# Side-chain swaps in an antibody Fv against a bacterial N-acetyltransferase

An asparagine in a loop just past a beta strand was the most distinctive residue of this site, with CDR-L3 of the starting antibody hydrogen-bonding to both its backbone and its side chain. The target was an N-acetyltransferase from a Rhodospirillaceae bacterium, possibly a single domain of it. All structures and binding effects here came from computational prediction, and none was measured.

Target sequence: MDDTTIRVINDDTVVIANDNTTIGYATFEKASGTLSYIFVNPAFRRRGYGARLLAASEKEAKKPLKPAEPISPLGRKFFSIIAKV

Starting Fv: VH: DVQLQESGPSLVKPSQTLSLTCSVTGDSITNWMWSWIRKFPGNRLEYMGFVNPNGRTYYNPSLKSRISITRDTSKNQYYLDLNSVTTEDTATYYCANFFDPYWGQGTLVTVSA VL: DIVLTQSPATLSVTPGNSVSLSCRASQSVSSNLHWYQQKSHESPRLLIKYANIRLSGIPSRFSGSGSGTDFTLSINSVETEDFGMYFCQQVKTSSRTFGGGTKLEIK

Numbering runs sequentially along each chain, and binder residues are marked VH or VL. That asparagine was target N10. VL also reached target R7, V8, D11 and D19, while VH covered target T22, the charged E29 and an aromatic patch of Y25, Y37 and F39. Each variant was built on the best design so far, the incumbent, and compared with it.

## VL R54->K

VL R54->K was predicted to leave binding unchanged. Neither side chain at this CDR-L2 position made steady contact with the target, and the swap preserved the positive charge. The starting design remained the incumbent.

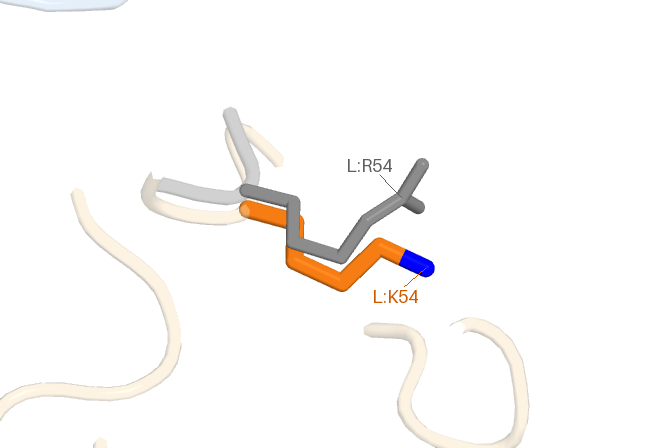
VL R54->K has no target residue near enough to draw; close-ups show the old side chain in gray, the new one in orange and target residues in blue. Only one of the repeated predictions is pictured each time, with dashes for its possible hydrogen bonds; the discussion ignores those that don't recur across predictions.

## VL V91->L

The VL V91->L form performed better than the incumbent in the prediction. Valine at this CDR-L3 position had offered only a backbone-to-backbone hydrogen bond with target N10. Leucine kept it and also reached target I9, a natural hydrophobic partner. Elsewhere, the VH T30 backbone gained a hydrogen bond to target Y37, and VH F99 met target T13. The longer reach plausibly helped, though the benefit may have been spread across these changes. The swap was carried forward.

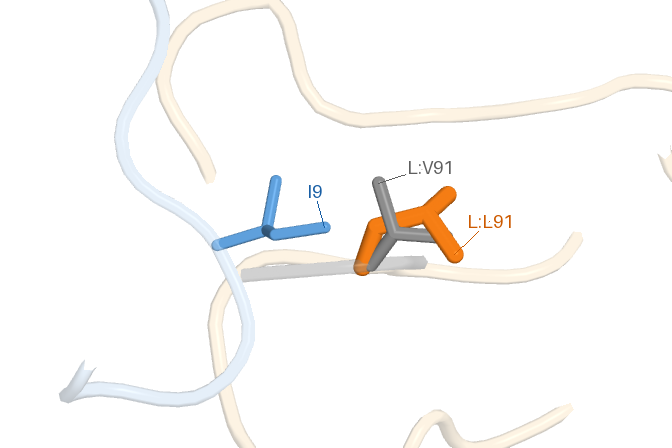
VL V91->L is shown beside target I9.

## VL I53->V

With VL I53->V in place, the binder appeared to match the incumbent in modelled binding. Both residues rested against target D19 from CDR-L2, suggesting that isoleucine's extra carbon added little beside a charged loop residue. The swap was not kept.

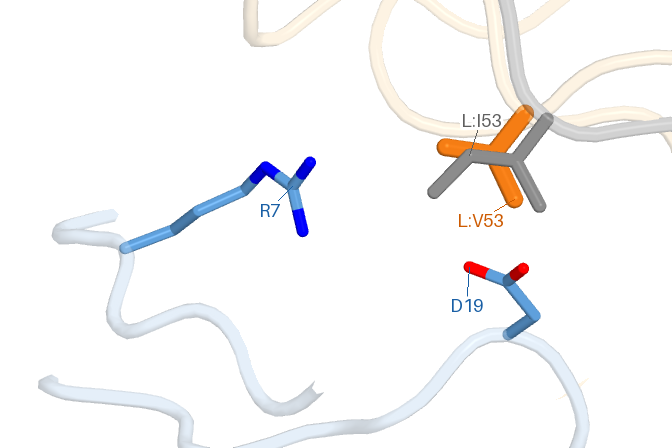
VL I53->V is shown with target R7 and D19.

## VH F99->L + VL T93->P

This pair was predicted to bind far more loosely, and no reliable complex emerged. VH F99 in CDR-H3 had lain against target I9, T13, V15 and Y25, a surface that leucine, smaller and lacking a flat ring, might cover poorly. VL T93 had touched target D11, and proline there would constrain CDR-L3 and remove a backbone NH. Either swap could have been responsible, and both were dropped.

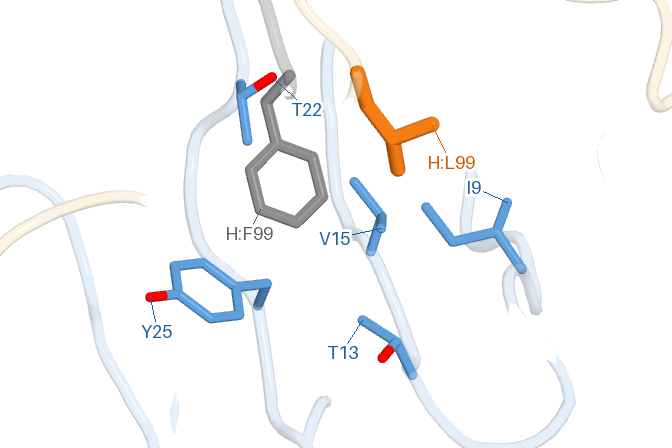
VH F99->L is laid onto the earlier design's pose, among target I9, T13, V15, T22 and Y25.

## VL K49->R

In the computational screen, VL K49->R left binding about where it was. The framework lysine had hydrogen-bonded to the backbone of target D19. Arginine, with its branched guanidinium group, reached the backbones of target N18, D19 and N20 and leaned on T21. Meanwhile, VH R56 lost packing against target E29. A richer local network did not make a better design, so lysine stayed.

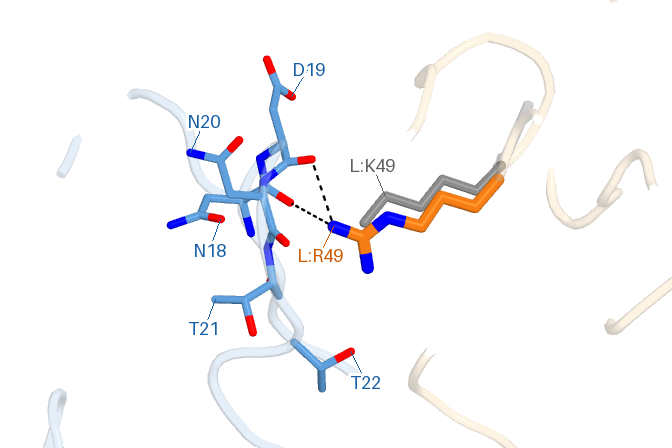
VL K49->R is shown along target N18, D19, N20, T21 and T22.

## VH T30->S + VL L91->V

The VH T30->S + VL L91->V form was computed to be on a par with the incumbent. VL V91 kept the backbone bond to target N10 but lost I9, and VH S30 in CDR-H1 only grazed target Y37, where threonine had made a backbone hydrogen bond. VH D100 gained a bond to the target T22 backbone, while VH P53 and R56 lost packing on target Y25 and E29, respectively.

Given leucine's earlier gain, the contacts do not readily explain this tie, and its advantage may depend on context. The incumbent stood.

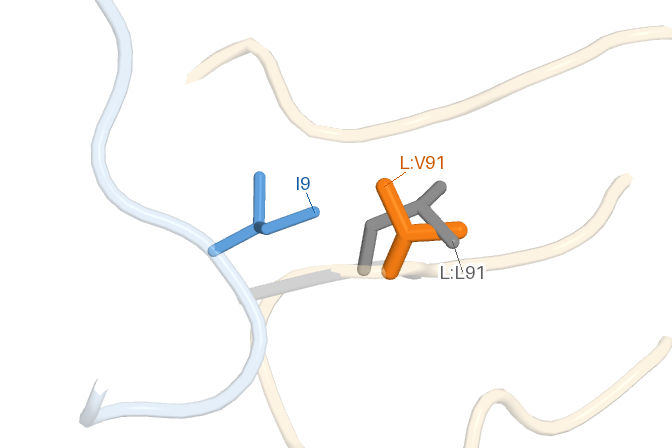
VL L91->V is shown beside target I9.

## VH F50->L + VH F98->I + VL N32->R

With these swaps in place, the binder appeared to underperform the incumbent badly, and the model could not dock it convincingly. VH F50 in CDR-H2 and VH F98 in CDR-H3 had both pressed against target N10, while VL N32 in CDR-L1 had hydrogen-bonded to the target V8 backbone. Removing the rings may have loosened the fit around N10, or arginine may have been too long and too close to the like-charged target R7. The causes could not be separated, and nothing was kept.

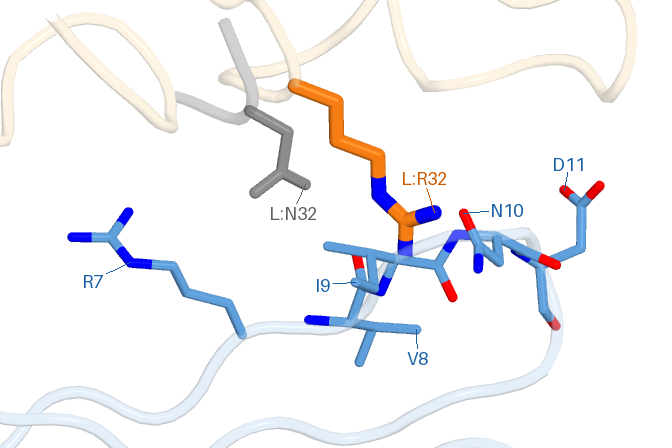
VL N32->R is laid onto the earlier design's pose, near target R7, V8, I9, N10 and D11.

## VL S94->T

VL S94->T was predicted to bind the target more loosely, with no dependable pose. The CDR-L3 serine had hydrogen-bonded to the target N10 backbone and, through its own backbone, to target D11. Threonine retains the hydroxyl but adds a methyl branch, which may have crowded the loop or turned the hydroxyl away. Serine stayed.

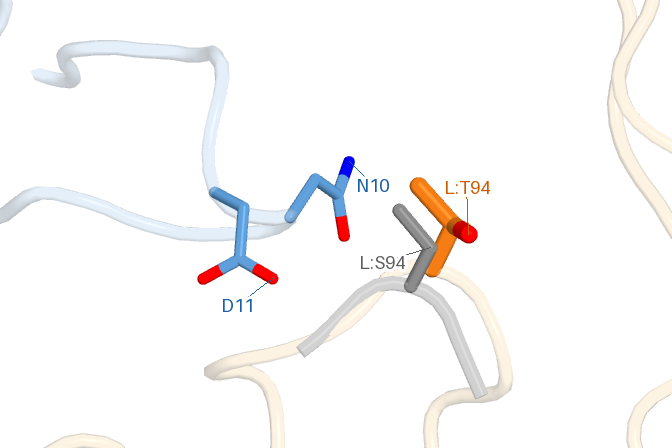
VL S94->T is shown with target N10 and D11.

## VH T30->I + VH D100->E

The screen predicted no real change in binding for VH T30->I + VH D100->E. In CDR-H3, the longer glutamate hydrogen-bonded to target T22, which aspartate had only brushed in the incumbent. However, VH I30 lacked threonine's backbone bond to target Y37, and VH P53 lost target Y25. These shifts may have cancelled or simply mattered little. Neither swap was adopted.

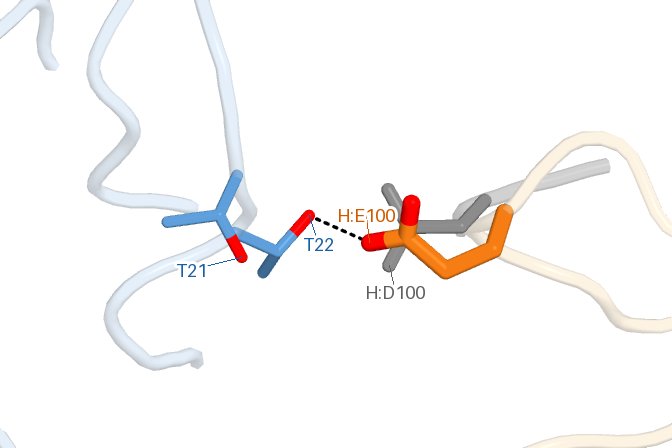
VH D100->E is shown with target T21 and T22.

## VL S31->G

Against the target, the VL S31->G form performed about as well as the incumbent in the model. This CDR-L1 serine had no steady partner, and glycine came only marginally into contact with target R7. VH R56 again lost packing on target E29, without evident cost. The hydroxyl seemed dispensable, but removing it brought no gain, so it remained.

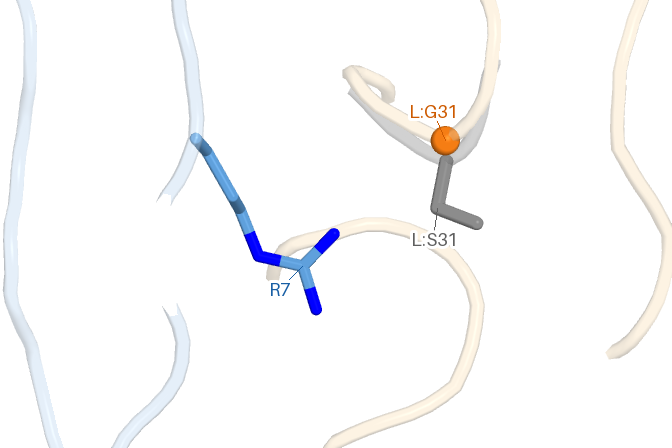
VL S31->G is shown near target R7.

## VH P53->A + VL K92->S

With VH P53->A + VL K92->S in place, the binder appeared to outbind the incumbent in the prediction. Alanine in CDR-H2 kept proline's contact with target Y37 but gave up Y25. Serine in CDR-L3 preserved the backbone-to-backbone bonds with target N10 and D11, which evidently did not need lysine's side chain.

Elsewhere, VH R56 gained a hydrogen bond to target S36 and VH F98 reached target I9, while VH F99 lost target T13. Smaller residues may have let the loops settle differently, but neither swap could be credited alone. Both were carried forward.

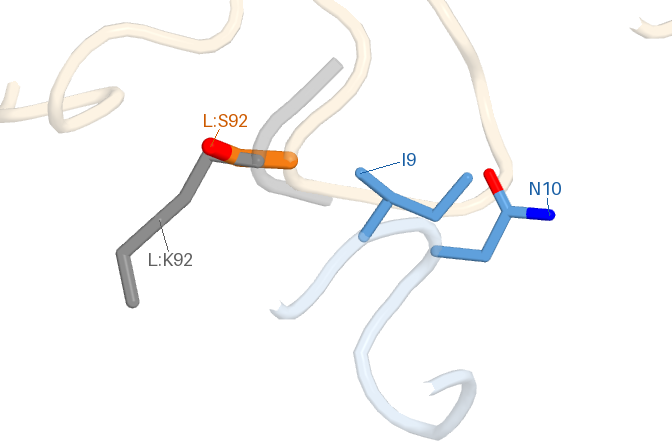
VL K92->S is shown with target I9 and N10.

## VH N31->H + VL Y50->L + VL I53->L

This combination was computed to bind much more loosely and yielded no trustworthy pose. VH N31 in CDR-H1 had sat against target F39, where histidine would need more room. In CDR-L2, VL Y50 had rested on target R7 and VL I53 on target D19. An aromatic face suits arginine in a way leucine cannot reproduce, making tyrosine's loss a plausible cause, though an unproven one. The whole set was discarded.

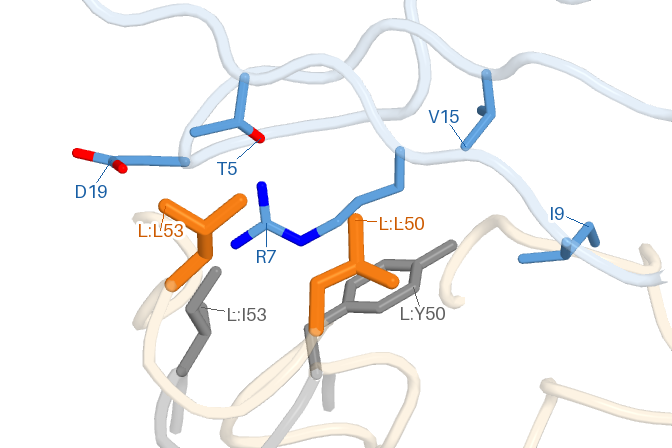
VL I53->L + VL Y50->L is shown with target T5, R7, I9, V15 and D19.

## VH N54->K + VH R56->K + VH F99->L

In the screen, these swaps were predicted to weaken binding sharply, leaving the binder's placement uncertain. In CDR-H2, VH N54 had bonded to the target S36 backbone and touched Y37, while VH R56 had formed a salt bridge with target E29 and a hydrogen bond with S36. Lysine keeps arginine's charge but is less able to span separate partners.

VH F99 had covered target V15, T22 and Y25. Leucine there had now featured in two large losses, which cast suspicion on it without isolating it. The incumbent was retained.

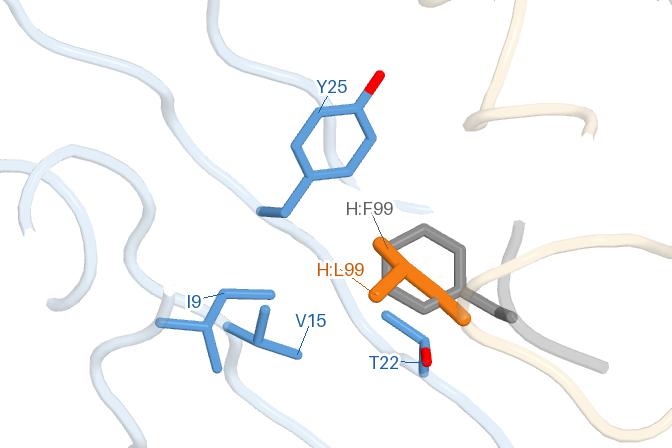
VH F99->L is shown with target I9, V15, T22 and Y25.

## VH A53->M

The VH A53->M form performed worse than the incumbent in the prediction. Methionine added target Y25 to alanine's contact with Y37, but VH R56 lost its bond to target S36. The long, flexible side chain may have nudged CDR-H2 out of position. Proline had also touched both tyrosines, and the design had improved when it was replaced, so reaching Y25 from here seemed to be worth little. Alanine stayed.

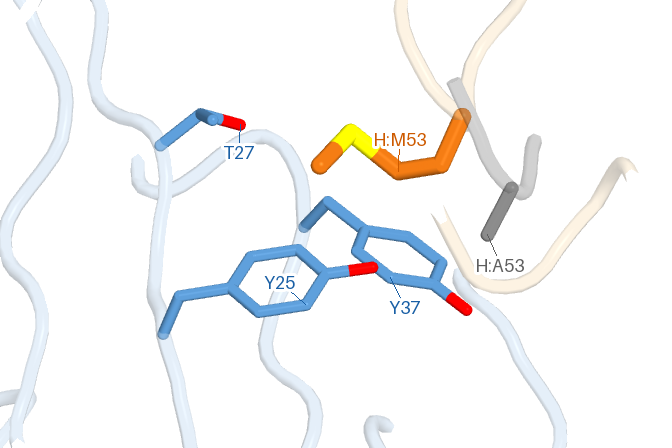
VH A53->M is shown with target Y25, T27 and Y37.

## VH N54->L

With VH N54->L in place, the binder was expected to outbind the incumbent. Leucine gave up asparagine's hydrogen bond to the target S36 backbone but stayed against Y37, whose ring probably suited a nonpolar neighbour better. VH N31 gained a hydrogen bond to target Y37, and VH D100 gained both a bond and packing with target T21.

The gain came despite losing the VH R56 bond to target S36, the VL S94 bond to the target N10 backbone and the VL T93 contact with target D11. Those contacts therefore looked expendable here. Leucine was carried forward.

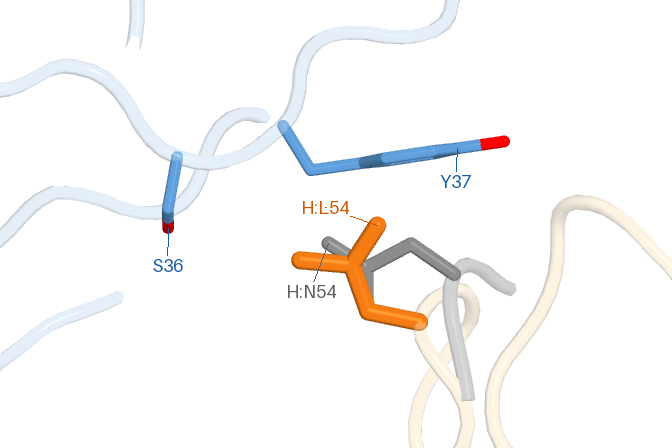
VH N54->L is shown with target S36 and Y37.

## VL I53->V + VL S56->T + VL R96->Q

This variant was predicted to bind the target more tightly. VL V53 still rested on target D19. VL T56 in CDR-L2 hydrogen-bonded to target N20, which serine had scarcely reached. VL Q96 in CDR-L3 lost arginine's hydrogen bond to target N10 and only skimmed it. Meanwhile, VH F50 gained packing on target N10, and both VH F99 and VL N32 gained it on target I9.

VL I53->V had been neutral alone in an earlier background, which pointed toward the other swaps. The new loop bond may have helped, or removing arginine's bulk may have allowed closer packing. The swaps were kept together.

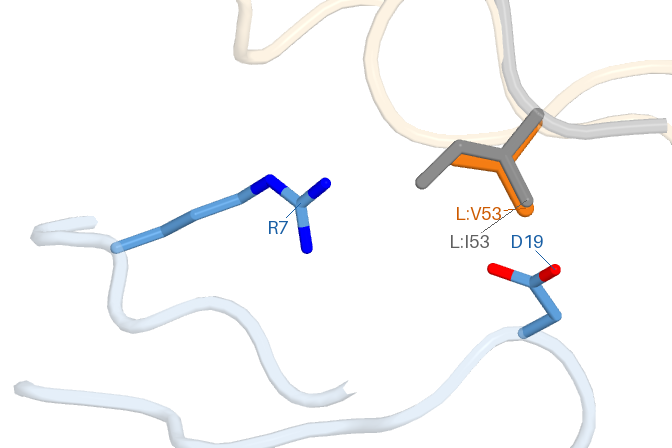
VL I53->V is shown with target R7 and D19.

## The resulting design and what the target wants

That variant was the overall best, with a confidently modelled interface and predicted binding far better than the start. It carried VH P53->A + VH N54->L and VL I53->V + VL S56->T + VL V91->L + VL K92->S + VL R96->Q.

Final Fv: VH: DVQLQESGPSLVKPSQTLSLTCSVTGDSITNWMWSWIRKFPGNRLEYMGFVNALGRTYYNPSLKSRISITRDTSKNQYYLDLNSVTTEDTATYYCANFFDPYWGQGTLVTVSA VL: DIVLTQSPATLSVTPGNSVSLSCRASQSVSSNLHWYQQKSHESPRLLIKYANVRLTGIPSRFSGSGSGTDFTLSINSVETEDFGMYFCQQLSTSSQTFGGGTKLEIK

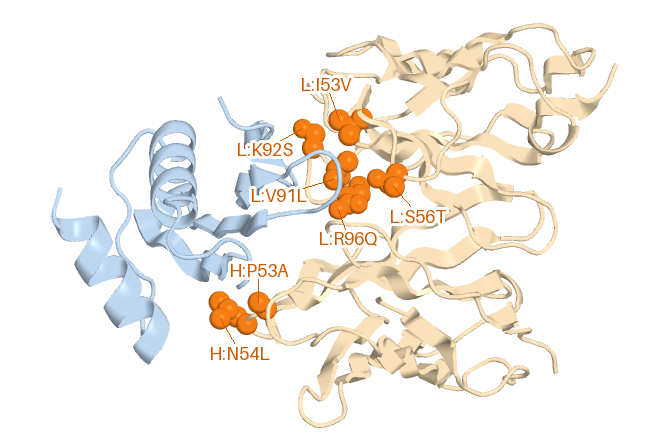
The whole final complex is shown with the target in pale blue, the binder in pale orange and side chains that differ from the start as orange spheres.

The predictions favored a snug fit around target I9, N10 and D11: leucine at VL 91, backbone hydrogen bonds from VL 91 and 92, and an unbranched serine at VL 94. Beside target Y37, they favored a small residue at VH 53 and a nonpolar one at VH 54. Target N18 through T22 suited polar partners such as VL K49, VL T56 and VH D100, although extra hydrogen bonds there did not always pay.

Aromatic residues carried much of the modelled interface, with VH W32 against target Y25 and F39, VH F99 across I9, V15 and Y25, VH F50 and F98 against N10, and VL Y50 on R7. The predictions favored keeping these, along with the VH R56 salt bridge to target E29, though none was tested alone. They argued against threonine at VL 94, methionine at VH 53 and, more tentatively, trading interface rings for aliphatic side chains, since every variant that did so lost heavily.